Mutations at an antibody interface with an NTF2 family protein

The starting design is an antibody Fv that sits against loops and the first helix of a nuclear transport factor 2 (NTF2) family protein from Aurantimonas sp. CSK15Z-1. All structures and binding changes described here are computational predictions rather than observations.

Target: MSDIEFAVRRFVEAFNASDWSGLAGLLAEDVAYDPAGGERLIGRQAVHEHLALQARKGRRTLEDLAVFRTEDAPRAALECTLRLDAAPDGARTRRAAALFFDIDDGWISRITAYERPAG

Starting design: VH: QVQLQESGAELVRPGASVKLSCKASGYTFTDYSINWVKQRPGQGLEWIGNIYPGSGSTNYNQKFKDKATLTVDKSSNTAYIQLSSPTSEDSAVYYCTRSNPEENYWGQGTTLTVSA VL: DIQLTQSPALMSASPGEKVTMTCSASSSVNPVYWYQQKPRSSPKPWIYLTSNLESGVPARFSGSGSGTSYSLTISSMEAEDAATYYCQQASSKPKTFGGGTKLELK

Predicted complex (target, then binder):
């Protein structure tokens, strides 16, 4: 297993368990997070608060996972389906998504998220 | 079993460039970064920087950016730290480590003495 | 740079005494790592992710804390616990270590 595989696997596990405190513990203190919509967030606290607020809108789950990594750089891409089971009625949507990770010593230093538009 | 085997003690004169080595075994060398840590008596432990063997990509503590150069030789699974223009301030034990949030392996350390 | 300040710098404990040492950070960190070092030896990873004992570490050791305040505790001092203990943060660059607490048997 590599530092990259370790970081991505832990991230997915925490995300799918809605463990936002555990997920924040995987991030560098000055992590940069570019969400699929909106402005860049800097720092663990901002990312933690953002994910917790998104969780109030419904449960989000990463499915159909494909992990791509470069052979010689500490970066990875995760292609997936983002499932939202919306609160309170549980209406489900699914969107193609991609997450790009920069990793240093197993700490996640940057995340860039993309989602396919609804339609 | 993960092992980091460091080179033997070095005694150098001021200004004579020196290169210390850390040979990794028991894992895929390009899958993990190597960190370097300096320890002087009374000064505690200082992180120097790290290197990703796959790309040669490095991060340096700003304090050491003009002092230390980190390199790797992928064919021999060996990481190196080169110290430019050594002074008595560079006399220390130098450790290589393979460290992430949950795993932490240390070499035995290399003592460098810089004497007039 | 996040500064880690360990207190006390030097302490003594008799066999059986409870020992607590602290690691204070200049800004919020999480997690903290602890190392034990004996003379002429490399630092040994001792506690990881604030509260988890490394393999082979006796159960009398514990770690705790959050934010800027962390501690290592020995519930009942043993002679073999005499050593210097360092704390470390690794989630913010540069990675930094505390100055150490030297624990002596008395």
């Amino acid at each position: 297993m590599s530092d990259i595989e370790f970081a991505v696997r832990r991230f997915v596990e925490a995300f799918n368990a809605s463990d936002w405190s555990g997920l924040a513990g995987l991030l560098a203190e000055d992590v940069a997070y570019d969400p699929a919509g909106g402005e860049r967030l800097i720092g663990r606290q901002a990312v933690h608060e953002h994910l917790a607020l998104q969780a109030r809108k419904g449960r989000r789950t990463l499915e159909d996972l494909a992990v791509f990594r470069t052979e010689d750089a500490p970066r990875a891409a995760l292609e997936c389906t983002l499932r939202l089971d919306a609160a309170p009625d549980g209406a489900r949507t699914r969107r193609a998504a991609a997450l790009f990770f920069d990793i240093d010593d197993g700490w996640i230093s940057r995340i860039t998220a993309y989602e396919r538009p609804a339609g | 079993q993960v092992q980091l085997q460091e080179s033997g003690a070095e005694l150098v004169r001021p200004g004579a460039s020196v290169k210390l080595s850390c040979k990794a075994s028991g894992y895929t060398f390009t899958d993990y970064s190597i960190n370097w840590v300096k320890q002087r008596p009374g000064q505690g432990l200082e992180w120097i920087g790290n290197i990703y063997p796959g790309s040669g990509s490095t991060n340096y503590n700003q304090k050491f950016k003009d002092k230390a150069t980190l390199t790797v030789d992928k064919s021999s699974n060996t990481a190196y730290i080169q110290l430019s223009s050594p002074t008595s301030e560079d006399s220390a034990v130098y450790y290589c480590t393979r460290s992430n949030p949950e795993e932490n392996y240390w070499g035995q350390g290399t003592t460098l003495t810089v004497s007039a | 740079d996040i500064q880690l300040t360990q207190s006390p710098a030097l302490m003594s404990a008799s066999p059986g005494e409870k020992v607590t040492m602290t690691c204070s950070a200049s800004s919020s960190v999480n997690p903290v790592y602890w190392y034990q070092q004996k003379p002429r030896s490399s630092p040994k990873p001792w506690i990881y992710l604030t509260s988890n004992l490394e393999s082979g570490v006796p159960a009398r050791f514990s770690g705790s804390g959050s934010g800027t305040s962390y501690s290592l505790t020995i519930s009942s001092m043993e002679a073999e616990d005499a050593a210097t203990y360092y704390c470390q943060q690794a989630s913010s660059k540069p990675k930094t270590f505390g100055g150490g607490t030297k624990l002596e048997l008395k």

Numbering is sequential along each chain. Binder residues are marked heavy or light, and all others belong to the target. Heavy CDR1 lies along the target's N-terminus, and heavy CDR3 reaches D3, F6 and R10. Polar side chains from both chains surround the acidic pair D104 and D105, while the light loops and heavy P101 rest against W107.

The first variant changes E to N at heavy position 102, S to K at light 91 and K to L at light 95, and it comes out far behind the start in the prediction. The salt bridges from heavy E102 to R10 and from light K95 to D105 disappear, and the antibody adopts a different pose. Losing these charge pairs may release the original arrangement, but the three mutations cannot be judged separately.

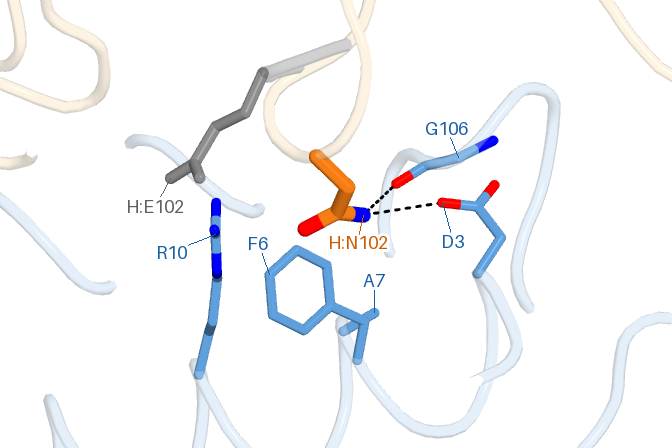
Heavy E102N near target D3, F6, R10 and G106, with the old side chain gray, the new one orange and target residues blue. Throughout, dashed lines are the polar contacts of just the one model drawn; a bond that most other predictions lack is treated as absent in the text.

Changing Y to H at heavy position 32 is expected to enhance affinity. The histidine keeps the tyrosine's hydrogen bond to the M1 backbone and its packing against S2 and D3. It gives up packing on M1 but adds a hydrogen bond to D3, which suggests that a small polar ring suits this acidic neighbor. The variant becomes the best design so far.

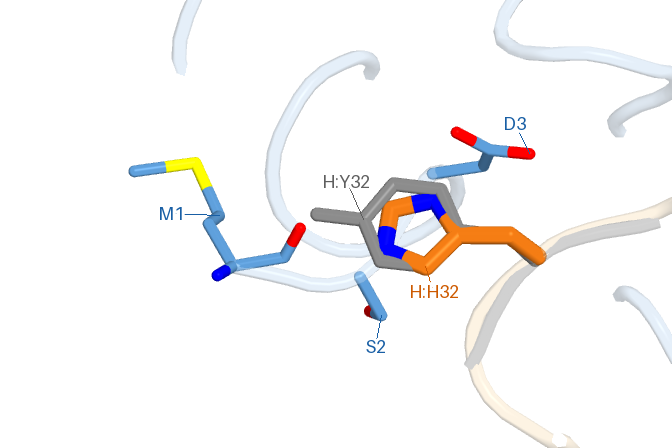
Heavy Y32H beside target M1, S2 and D3.

With Y changed to F at heavy position 52, the prediction is about level. Both rings lie against A73 and P74, and phenylalanine also touches I4. The hydroxyl seems to contribute little in this setting, and the tyrosine stays.

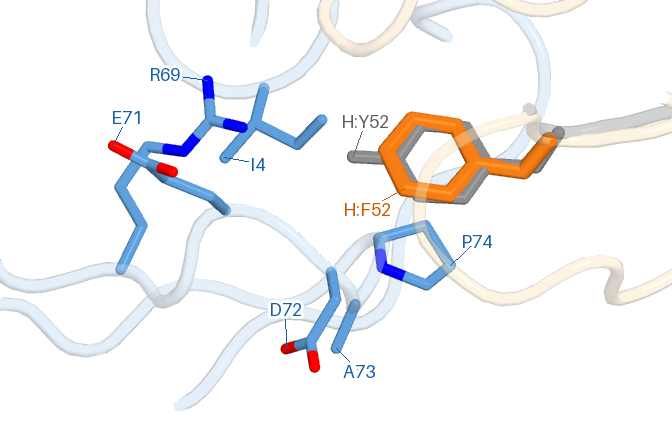
Heavy Y52F with target I4 and the loop from R69 to P74.

A change of P to R at heavy position 101 is likewise expected to leave affinity much the same. Proline rests on F6, G106 and W107. Arginine keeps W107, reaches L26 and the G25 backbone, and forms a main-chain hydrogen bond with D105. The new contacts may simply offset the old ones, and the mutation is not retained.

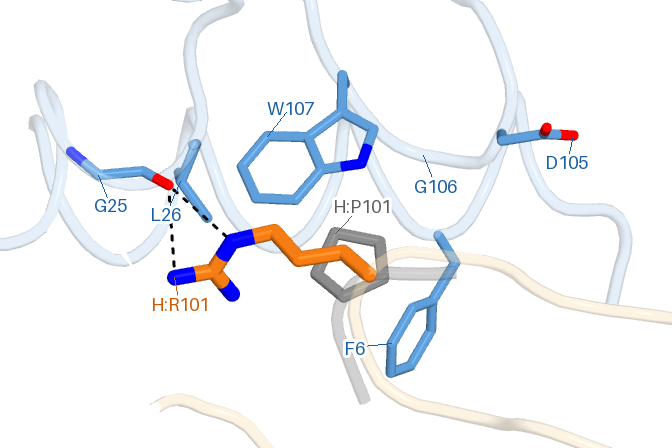
Heavy P101R among target F6, G25, L26 and W107.

The next variant changes S to N at heavy position 33 and S to Q at heavy positions 57 and 99, and it is superior by the score. The serines make only marginal contact, or none, in the best design so far. Their longer replacements reach the target: heavy N33 hydrogen-bonds to D104 and D105, heavy Q57 meets P74, and heavy Q99 lies against W107. Light P31 and light A90 lose interactions with W107, but the added reach appears to outweigh this. All three mutations are carried forward.

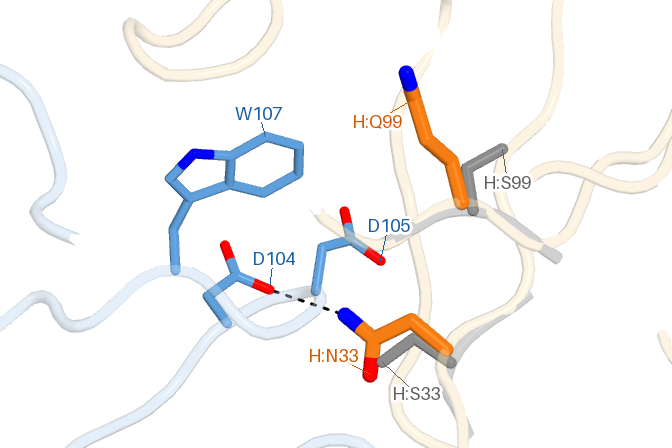
Heavy S33N and S99Q with target D104, D105 and W107.

Replacing A with W at light position 90 is expected to reduce affinity. The tryptophan touches D105 as well as W107, but light Y33 loses its packing on W107 and light S91 loses a hydrogen bond to R44. The large ring probably displaces its neighbors, and alanine is kept.

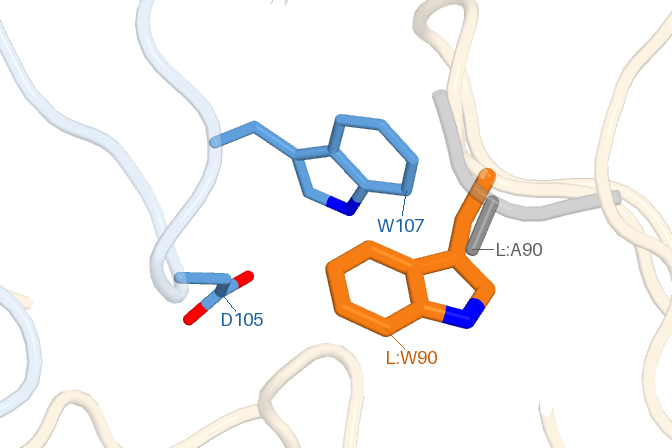
Light A90W beside target D105 and W107.

Reverting N to S at heavy position 33 gives a variant that is inferior by the score. Serine hydrogen-bonds to D105, and its backbone to D3, but it does not reach D104. This reversion isolates one of the three mutations adopted together and supports a role for asparagine, likely because its amide spans both aspartates. Heavy N33 remains.

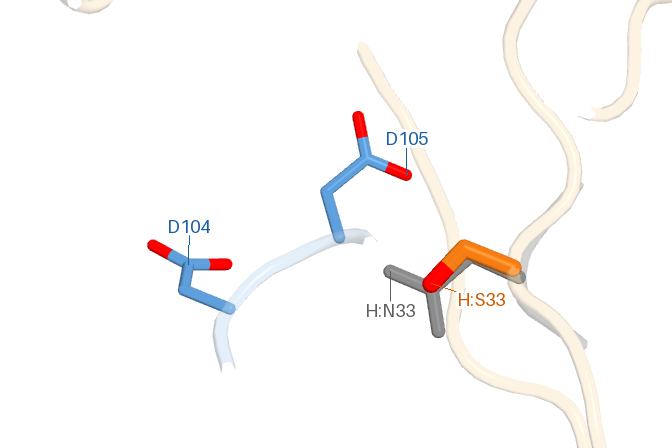
Heavy N33S facing target D104 and D105.

Changing G to L at heavy position 54 makes no clear difference to predicted affinity. Leucine settles against D72, which glycine only grazes. A hydrocarbon side chain presumably gains little beside a charged loop residue, and the mutation is dropped.

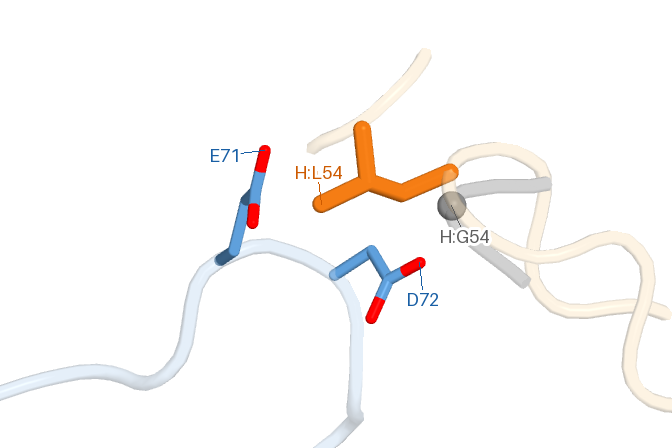
Heavy G54L next to target E71 and D72.

The variant with N changed to Y at heavy position 35 falls far behind in the prediction. Asparagine hydrogen-bonds to D105, whereas tyrosine packs against that residue and bonds to its backbone. Heavy N33 then loses its hydrogen bonds to both aspartates, and heavy N50 loses its bond to D104. The ring appears too large for this close polar network, so asparagine stays.

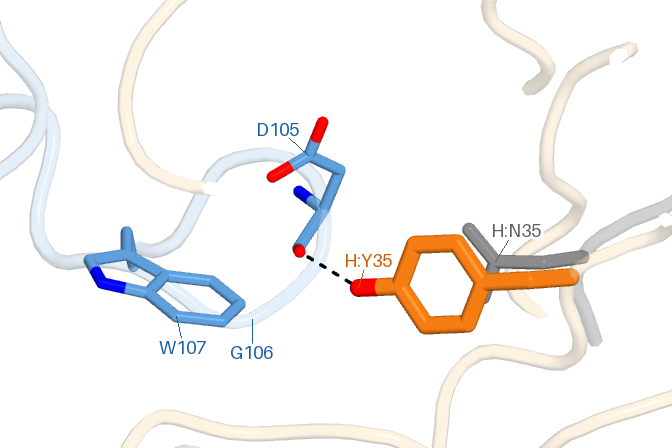
Heavy N35Y near target D105, G106 and W107.

Three heavy CDR3 mutations, Q to L at position 99, P to R at 101 and E to Y at 102, together score on a par with the best design so far. Heavy L99 lacks the glutamine's contact with W107, and heavy Y102 keeps F6 but forfeits the salt bridge to R10. Heavy R101 again reaches G25 and L26, while light P31 and light A90 return to W107. Gains and losses may cancel, and the set is not adopted.

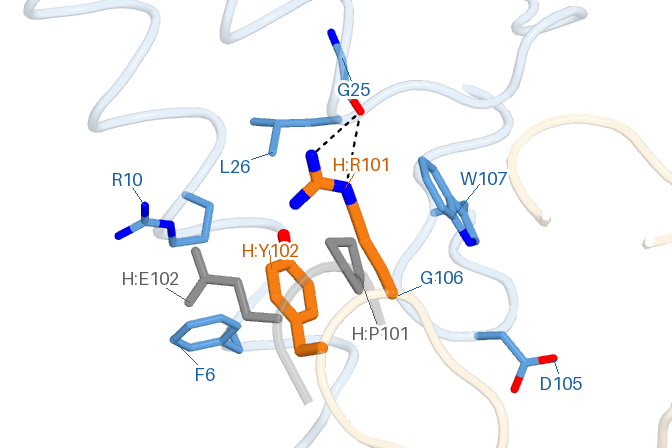
Heavy P101R and E102Y with target F6, R10, G25, L26 and W107.

For S to I at light position 91, affinity is expected to hold roughly steady. The main-chain hydrogen bond with E29 survives, as it needs no particular side chain. Isoleucine trades the serine's hydrogen bond to R44 and contact with W107 for packing against E29 and R44. The exchange seems even, and serine is retained.

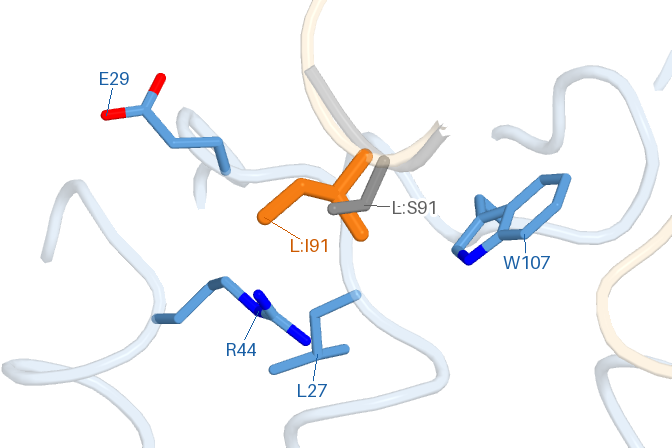
Light S91I with target L27, E29, R44 and W107.

Changing N to F at heavy position 100 is expected to reduce affinity sharply. The ring contacts D3, F6, D105 and G106 but cannot replace the asparagine's hydrogen bond to D3. Heavy D31 and heavy H32 also lose hydrogen bonds to the target's N-terminal backbone. Extra packing apparently cannot repay these polar losses, and the variant is set aside.

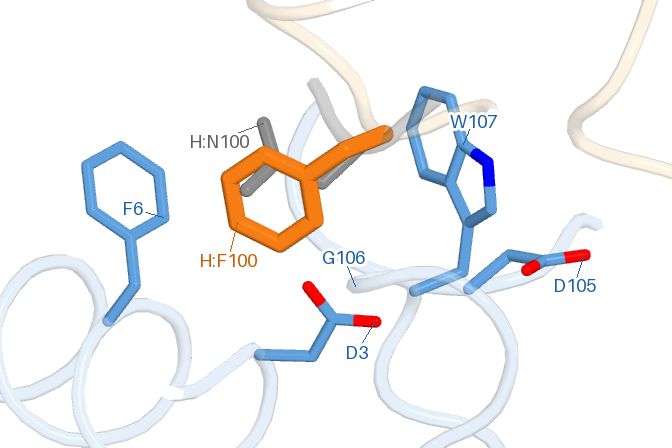
Heavy N100F among target D3, F6, D105 and G106.

A variant combining D to E at heavy position 31, N to K at heavy 59 and K to Y at light 95 is far inferior by the score. Heavy E31 keeps the aspartate's contacts but approaches the like charge of E5. Heavy K59 forms salt bridges with D104 and D105, while light Y95 gives up the lysine's bridge to D105. Heavy N33, N35 and N50 each lose a hydrogen bond to the acidic pair. The new bridges seem a poor substitute for that network, although no single mutation can be blamed, and none is kept.

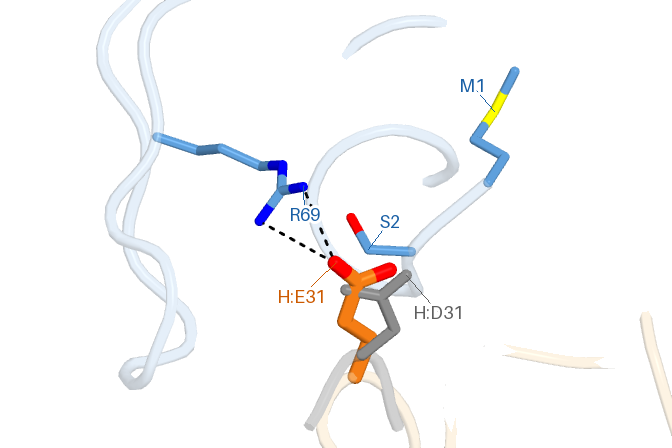
Heavy D31E with target M1, S2 and R69.

When P to R at heavy position 101 is made alone in the design carrying heavy N33, Q57 and Q99, it comes out ahead in the prediction. Arginine again leaves F6, hydrogen-bonds to the G25 backbone and lies against L26 and W107. Heavy Y52 gains a hydrogen bond to R69 and packing on E71, while heavy D31 loses its bridge to R69 and heavy H32 loosens from M1 and S2. The arginine's own contacts resemble those in the earlier, neutral variants, so they do not explain the gain, which may depend on the surrounding residues. This becomes the best design so far.

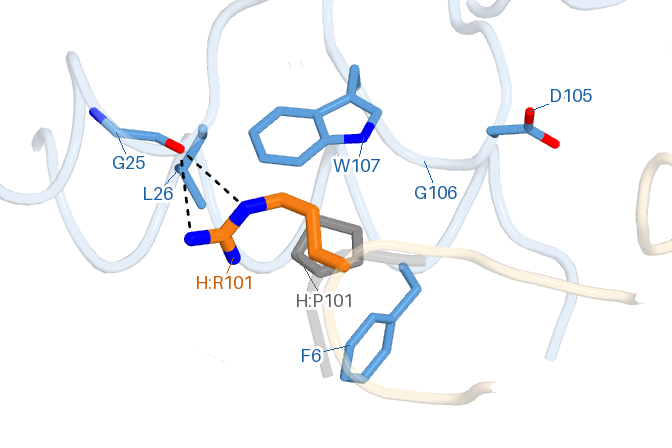
Heavy P101R with target F6, G25, L26, G106 and W107.

Mutating D to Y at heavy position 31, N to F at heavy 50 and N to G at heavy 59 is expected to reduce affinity greatly. The hydrogen bonds from both asparagines to the acidic pair vanish and the pose changes, placing heavy Y31 against R44, Q45 and H48 and heavy F50 against W107. The lost polar anchors are a plausible cause, though the effects are not separable. The variant is discarded.

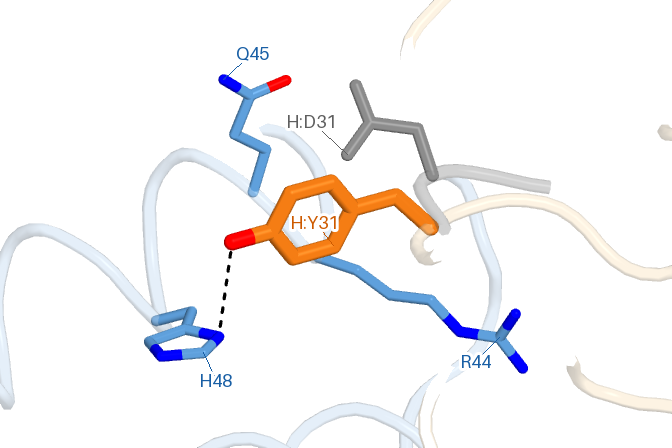
Heavy D31Y near target R44, Q45 and H48, with the old binder laid onto the new pose.

Changing N to R at heavy position 100 leaves the variant far behind in the prediction. Arginine turns the hydrogen bond with D3 into a salt bridge and touches D105. As with phenylalanine, however, heavy D31 loses its main-chain bond to D3, and here heavy Y52 also leaves E71. Both large replacements fare badly despite their different chemistry, suggesting that space limits this position. Asparagine is kept.

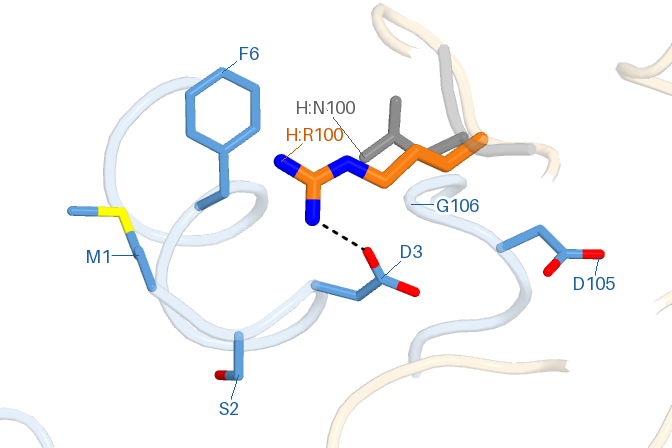
Heavy N100R with target D3, F6, D105 and G106.

The best design overall carries heavy H32, N33, Q57, Q99 and R101, with the light chain unchanged. It is far superior to the start by the score, and its interface is predicted with confidence.

Final design: VH: QVQLQESGAELVRPGASVKLSCKASGYTFTDHNINWVKQRPGQGLEWIGNIYPGSGQTNYNQKFKDKATLTVDKSSNTAYIQLSSPTSEDSAVYYCTRQNREENYWGQGTTLTVSA VL: DIQLTQSPALMSASPGEKVTMTCSASSSVNPVYWYQQKPRSSPKPWIYLTSNLESGVPARFSGSGSGTSYSLTISSMEAEDAATYYCQQASSKPKTFGGGTKLELK

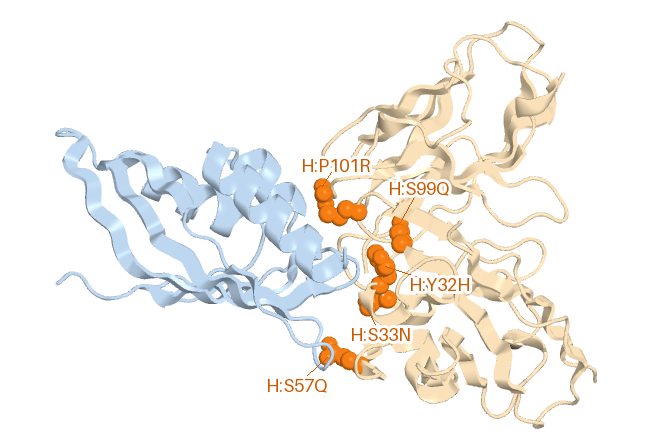
The final complex, with the target pale blue, the binder pale orange and the side chains that differ from the start as orange spheres.

On this target, the predictions favor compact polar side chains around the aspartates. D104 and D105 are served by asparagines at heavy 33, 35, 50 and 59, backed by lysines at light 93 and 95, although the asparagines at 50 and 59 and the lysine at 95 are changed only in combinations, and light 93 is untested. D3 is best met by histidine at heavy 32 and asparagine at heavy 100, along with the backbone of heavy 31. Beside W107, the predictions prefer a small residue at light 90 and, in the improved background, an arginine at heavy 101 that reaches G25 and L26. An aromatic ring at heavy 52 covers A73 and P74, while heavy 54 and light 91 tolerate a hydrophobic replacement without benefit. The changes to avoid are bulky side chains at heavy 35, heavy 100 and light 90, and combinations that break up the polar network around D104 and D105, even when they add packing or salt bridges.